A glycine is the most distinctive residue of this site on a tetratricopeptide repeat protein from Variovorax. It has no side chain and sits in a helix among alanines, which leaves the target's backbone close to the surface there. Elsewhere the site offers glutamines, leucines and several acidic residues.

Target sequence: MTVTPRSTTTAISLDTAAIISERSKRTWQRRLAEGEVIRLADDARGRSMVCLTDVAALICIPLQGDDVDLLLEADAGSAAAQRDLGQLFASHEKYEIAVHWLRQAAEQGDADAMQCLGAAHAAGEGVAQDNDLALMWVARSAAQGHVIARAQTRGLLSCGS

Starting design, a minibinder of 63 residues: MPKERKERIRKKLIEKLNRLKEKHKDNPKVQKLADQALEILKDPEGIDNLSDVYSLLIEIAMQ

Every structure and outcome described here comes from computation, not from measurement.

The starting design meets the target mainly through helices 1 and 3. Helix 1 presents arginines and lysines to the target's Asp66, Asp67, Glu93 and Glu125. Helix 3 lays mostly nonpolar side chains across the glycine, Gly118, and its neighbours. Each mutant carries a single substitution in the binder and is compared with the running best, which at first is the starting design.

## Mutant 1: Ile58 to Thr

Changing Ile58 to Thr, in helix 3, gives a design that ranks better. The isoleucine rests against the target's Gly118, Ala119 and Val138. Threonine keeps the contact with Gly118, gives up Val138, and forms a hydrogen bond to the backbone of Ala119.

Both side chains branch at the beta carbon, but threonine is shorter and carries a hydroxyl. The likely lesson is that accessible backbone rewards a compact polar partner more than extra hydrocarbon. Thr58 is carried forward in the new running best.

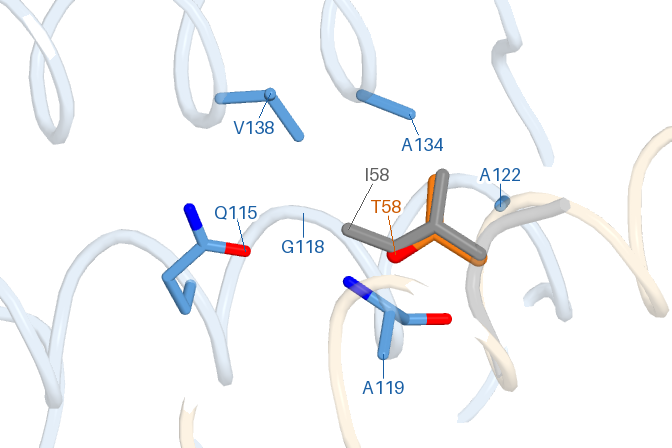
Ile58 to Thr, with the old side chain in gray, the new one in orange, and target residues including Gly118, Ala119 and Val138 in blue. In every panel, a dashed line is a polar contact in that particular model; the discussion ignores those that don't recur across predictions.

## Mutant 2: Lys16 to Gln

With Lys16 to Gln, in helix 1, the modelled interface deteriorates sharply. Lysine forms a salt bridge with Glu125, in a loop of the target, whereas glutamine only grazes that residue. Glutamine can donate hydrogen bonds, but it is shorter and neutral, so polarity alone seems a poor replacement for a charge pair. Lys16 stays.

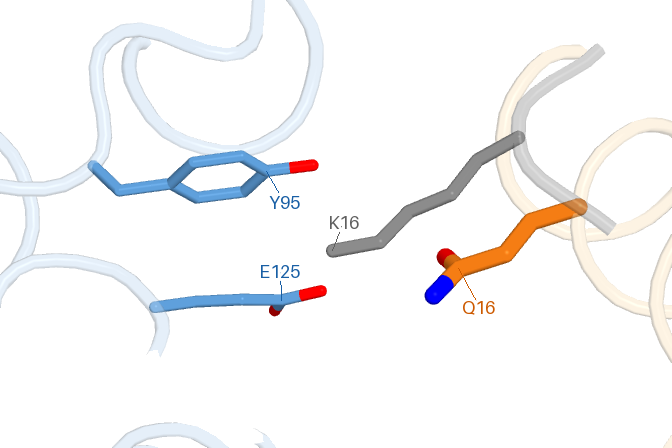
Lys16 to Gln, shown with the target's Tyr95 and Glu125.

## Mutant 3: Ser55 to Ala

Ser55 to Ala, in helix 3, leaves the ranking about where it was. The serine, hydrogen bonded to the target's Gln115 in the starting design, has only a marginal contact with it in the running best. Alanine instead lies against the target's Ile148, and its backbone makes a hydrogen bond to Gln152. These new contacts bring no net advantage, and the substitution is not kept.

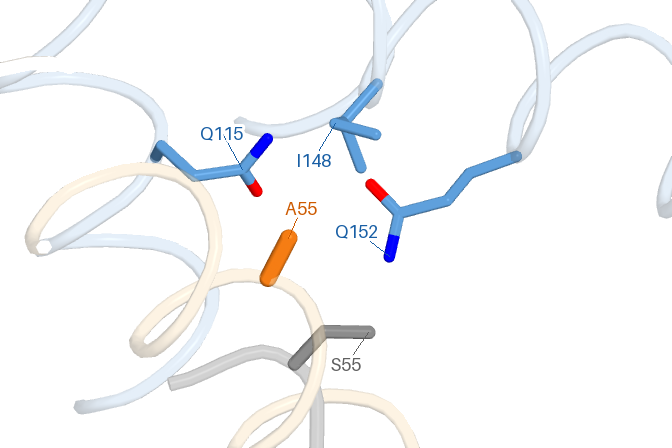
Ser55 to Ala, with the target's Gln115, Ile148 and Gln152.

## Mutant 4: Arg8 to Met

The design ranks worse when Arg8, in helix 1, is changed to Met. Arginine lies along the target's Gln64 and forms a salt bridge with Asp67. Methionine makes neither contact and touches the target's Ser91 instead. One helical turn away, the binder's Arg5 also loses its hydrogen bond to the backbone of Asp66.

Methionine is long and flexible but has no charge to offer an aspartate. Removing the charge probably loosens this end of the helix from the acidic patch, so the running best keeps Arg8.

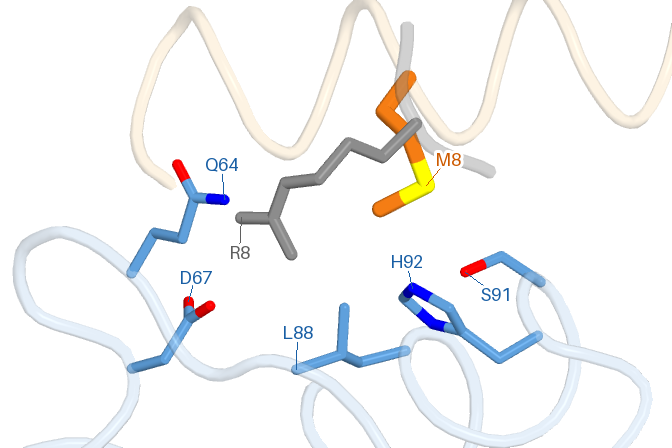
Arg8 to Met, among target residues including Gln64, Asp67 and Ser91.

## Mutant 5: Glu4 to Leu

Glu4 to Leu, near the start of helix 1, makes no appreciable difference. Neither side chain holds a consistent contact with the target. Leucine generally helps an interface when it has a surface to bury itself against, and it appears to find none here. The running best is unchanged.

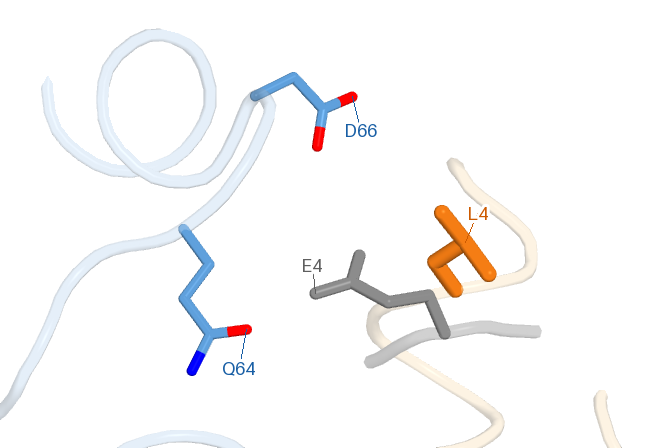
Glu4 to Leu, with the target's Gln64 and Asp66.

## Mutant 6: Glu4 to Gln

At the same position, Glu4 to Gln ranks level with the running best. Glutamine, like glutamate, has no lasting partner on the target, although elsewhere the binder's Ser51 comes into contact with the target's Gln115. Removing a negative charge near an acidic patch might be expected to help, yet neither neutral replacement shows a benefit. Glu4 remains.

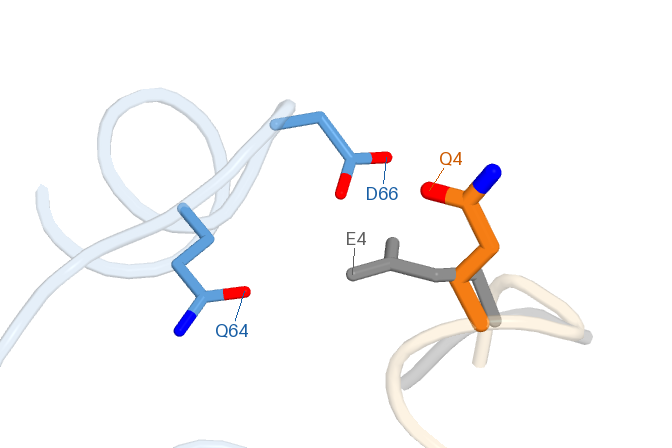
Glu4 to Gln, with the target's Gln64 and Asp66.

## Mutant 7: Lys16 to Phe

Lys16 to Phe ranks far worse. The salt bridge with the target's Glu125 disappears, and the ring makes only glancing contact with Tyr95 and Glu125. An aromatic side chain could in principle stack against the tyrosine, but no such pairing takes hold in the model. As with glutamine, the lost charge pair is the most plausible cause, and the lysine is retained.

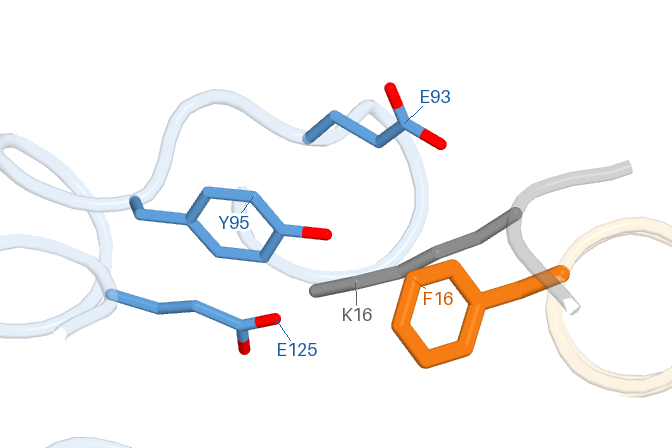
Lys16 to Phe, shown with the target's Glu93, Tyr95 and Glu125.

## Mutant 8: Ser55 to Asn

The ranking holds steady with Ser55 to Asn. The longer amide side chain settles against the target's Gln115, which serine scarcely reaches. Serine, alanine and asparagine all fare alike despite their different contacts, which suggests that this position accepts various small side chains without depending on any of them. Ser55 stays in place.

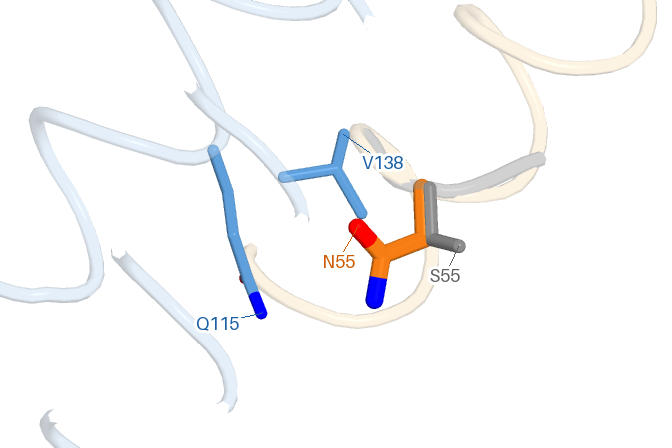
Ser55 to Asn, with the target's Gln115 and Val138.

## Mutant 9: Thr58 to Gly

The modelled interface deteriorates on changing Thr58 to Gly. Threonine covers the target's Gly118 and hydrogen bonds to the backbone of Ala119, while glycine only brushes Ala119 and Ala122.

The gain from isoleucine to threonine therefore seems to involve more than shedding bulk: the position apparently needs a side chain that reaches the target. Glycine also tends to destabilize helices, which may add to the cost. Thr58 is kept.

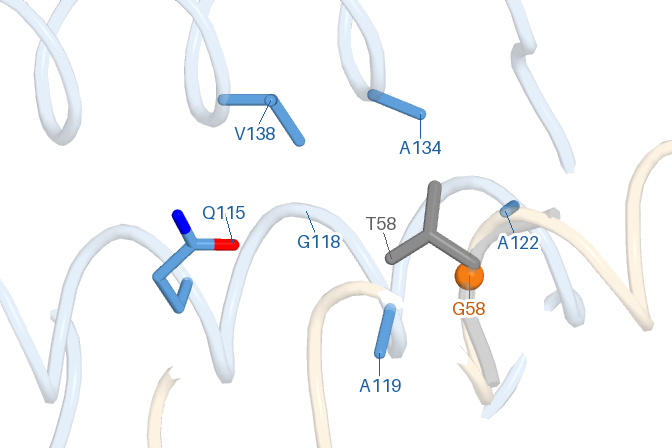
Thr58 to Gly, among target residues including Gly118, Ala119 and Ala122.

## Mutant 10: Arg10 to Glu

Arg10 to Glu, a charge reversal in helix 1, ranks better. Neither residue keeps up any contact with the target, so the contacts do not explain the result. One possibility is that glutamate eases repulsion within a helix crowded with lysines and arginines, but that is conjecture. Glu10 joins Thr58 in the running best.

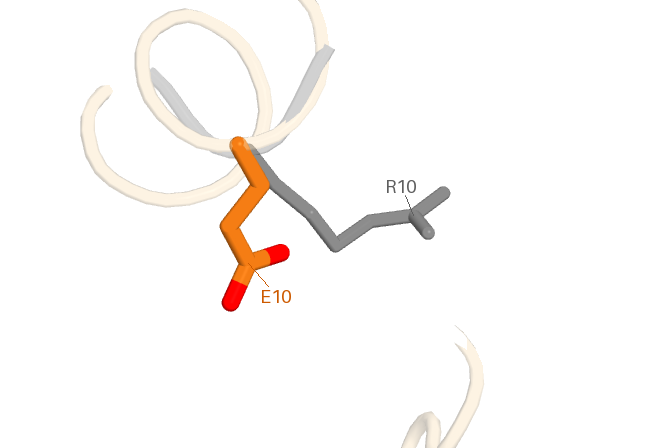
Arg10 to Glu, with no target residue near enough to be drawn.

## Mutant 11: Lys12 to Leu

Changing Lys12 to Leu, in helix 1, neither helps nor hurts noticeably. The lysine leans on the target's Ser91, and leucine touches both Ser91 and His92. Elsewhere the binder's Lys16 gains a hydrogen bond to the target's Tyr95, while the binder's Tyr54 loses contact with Gln87 and Gln115.

Lys12 has no salt bridge to lose, which may be why a hydrocarbon side chain can stand in for it. The gains and losses may also offset each other. The substitution is not adopted.

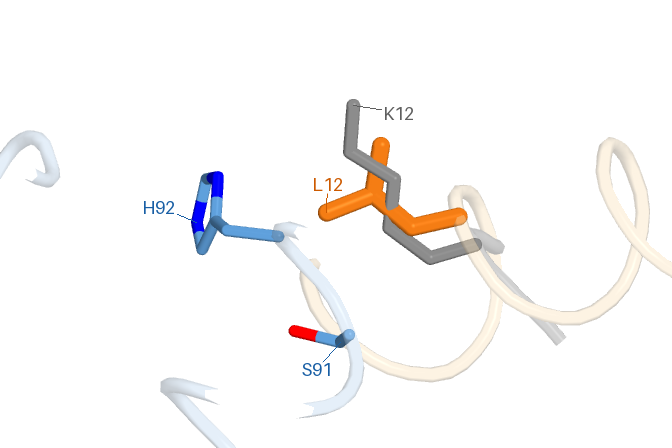
Lys12 to Leu, beside the target's Ser91 and His92.

## Mutant 12: Pro44 to Ile

Pro44 to Ile, in the loop before helix 3, ranks about the same as the running best. Neither residue engages the target consistently. The binder's Tyr54 loses its contact with the target's Gln115 at no evident cost, hinting that this particular contact is dispensable. The proline stays.

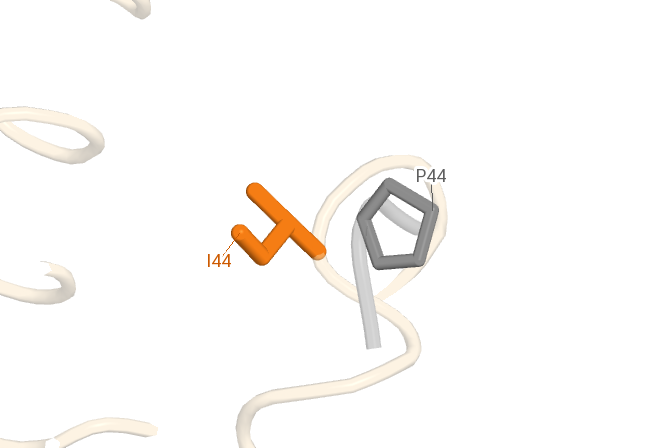
Pro44 to Ile, with no target residue within drawing range.

## Mutant 13: Glu45 to Asp

Little changes in the ranking with Glu45 to Asp. The substitution preserves the negative charge and shortens the side chain by one methylene, at a loop position where neither version has a stable contact with the target. Such a mild change plausibly leaves the interface undisturbed, and Glu45 is retained.

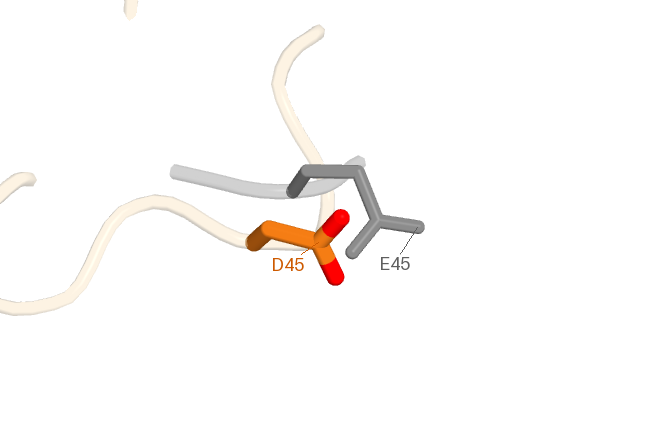
Glu45 to Asp, with no target residue close enough to appear.

## Mutant 14: Pro2 to Ser

Pro2 to Ser, at the binder's amino terminus, comes out roughly even. Proline just skims the target's Asp66, whereas serine forms a hydrogen bond with it. A bond near a chain end must usually compete with water and restrain a mobile segment, which may be why this one brings no clear gain. It is not carried forward.

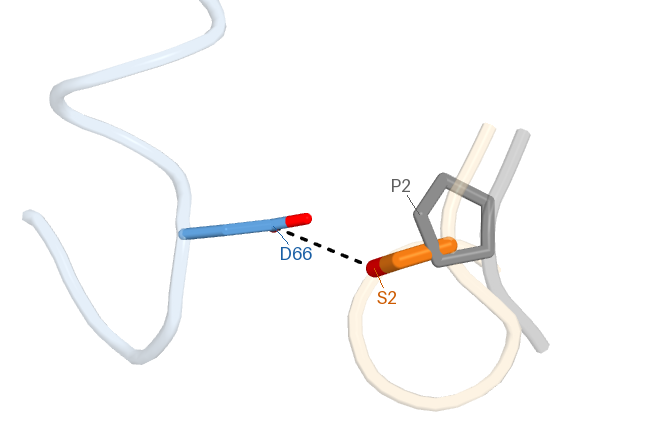
Pro2 to Ser, beside the target's Asp66.

## Mutant 15: Lys16 to Phe

Lys16 to Phe, now made in the design carrying Glu10, again ranks far worse. The salt bridge to the target's Glu125 gives way to faint contacts with Tyr95 and Glu125, and this time the binder's Tyr54 also parts from Gln115. Seeing the penalty in both backgrounds strengthens the inference that it arises at position 16 itself. The running best keeps its lysine.

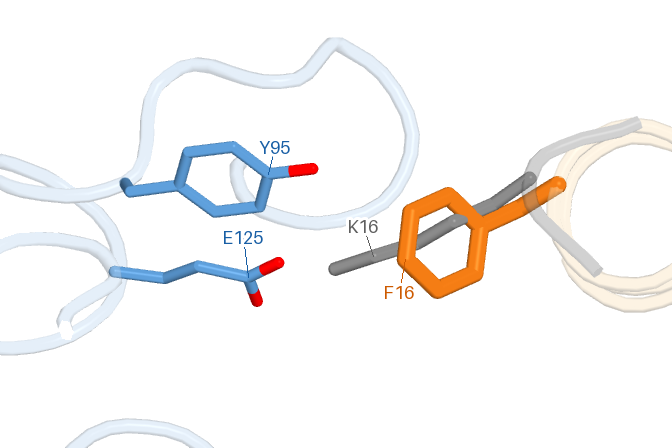
Lys16 to Phe, shown with the target's Tyr95 and Glu125.

## Mutant 16: Lys32 to Glu

Reversing a charge in helix 2, Lys32 to Glu, has no real effect on the ranking. The position makes no sustained contact with the target before or after. Set beside Arg10 to Glu, this suggests that making the binder more negative is not enough in itself, and that the location of the charge matters. Lys32 remains.

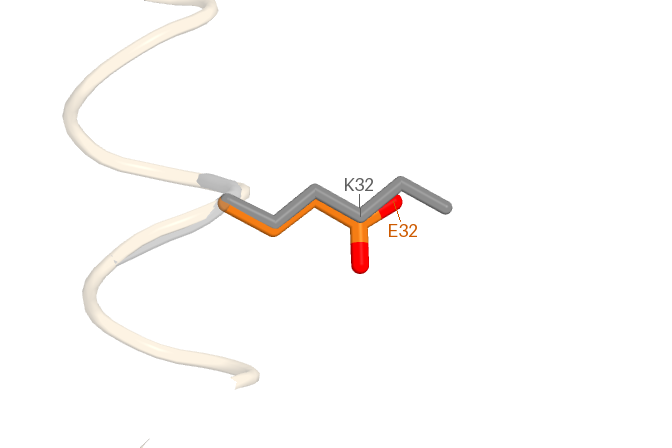
Lys32 to Glu, with no target residue near enough to show.

## Mutant 17: Ile9 to Tyr

With Ile9 to Tyr, in helix 1, the modelled interface deteriorates severely. In the running best, isoleucine nestles against the target's Gln87 and Ser91. Tyrosine keeps Gln87, trades Ser91 for Leu88, and hydrogen bonds to the backbone of Asp84. Meanwhile the binder's Arg5 loses its hydrogen bond to the backbone of Asp66.

The new contacts look attractive in isolation, but the large ring probably needs more room than the position offers and shifts the start of helix 1. Ile9 is kept.

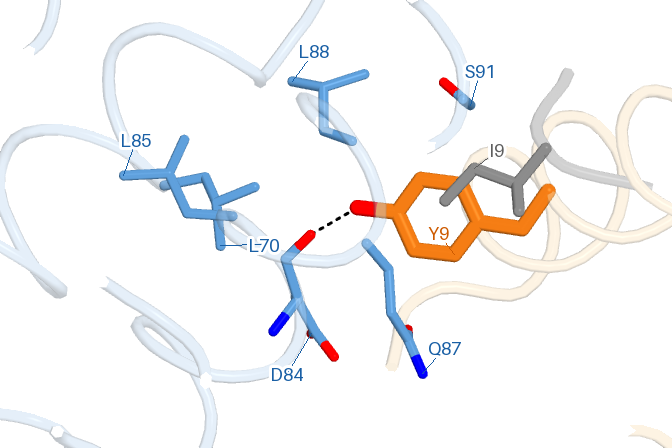
Ile9 to Tyr, among target residues including Asp84, Gln87, Leu88 and Ser91.

## Mutant 18: Lys16 to Leu

The mutant carrying Lys16 to Leu ranks far worse. Where lysine pairs with the target's Glu125, leucine finds no stable contact at all. An amide, an aromatic ring and an aliphatic side chain all incur a large penalty here, and their shared lack of a positive charge is the simplest explanation. The substitution is discarded.

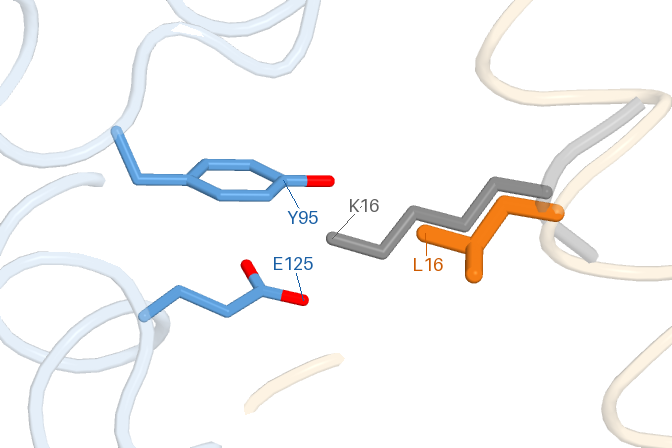
Lys16 to Leu, shown with the target's Tyr95 and Glu125.

## The resulting design and what the target favors

The best design overall carries Ile58 to Thr and Arg10 to Glu. It ranks far better than the starting design, and its interface is predicted with confidence.

Final sequence: MPKERKERIEKKLIEKLNRLKEKHKDNPKVQKLADQALEILKDPEGIDNLSDVYSLLTEIAMQ

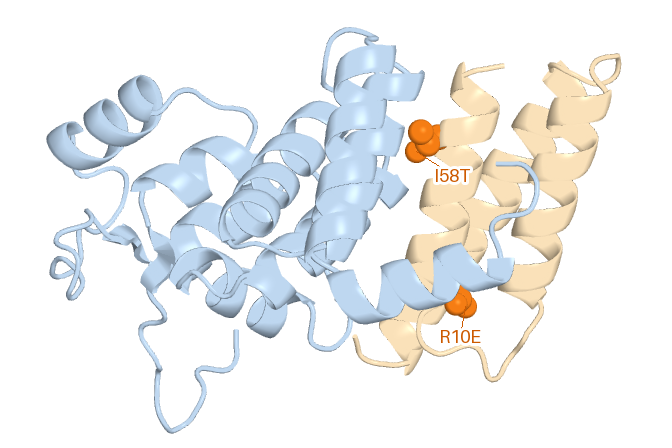
The whole final complex, with the target in pale blue, the binder in pale orange, and the side chains that differ from the start as orange spheres.

On helix 1, the predictions favor long, positively charged side chains facing the target's acidic residues. The clearest case is the binder's Lys16 opposite Glu125, followed by Arg8 opposite Asp67. The binder's Arg5 pairs with Asp66 and Asp67, and its Arg19 with Glu93, although no mutant tests either directly. Among these charges, position 9 fares much better with a compact isoleucine against the target's Gln87 and Ser91 than with tyrosine. Glutamate is preferred to arginine at position 10, for reasons the contacts do not reveal.

On helix 3, the predictions favor threonine at position 58, where a short side chain with a hydroxyl can both cover the target's Gly118 and bond to the backbone of Ala119. Around it, the binder's Tyr54 meets Gln87, Gln115 and Cys116, its Ala61 meets Ala122 and Ala123, and its Met62 meets Ala122, Asn131 and Leu135. Their roles rest on the modelled structure alone. Binder positions 2, 4, 12, 32, 44, 45 and 55 tolerate the substitutions tried without gaining from them, even where a new contact appears.

For predicted binding, the changes to avoid are neutral replacements for Lys16 or Arg8, a bulky ring at position 9, and removal of the side chain at position 58.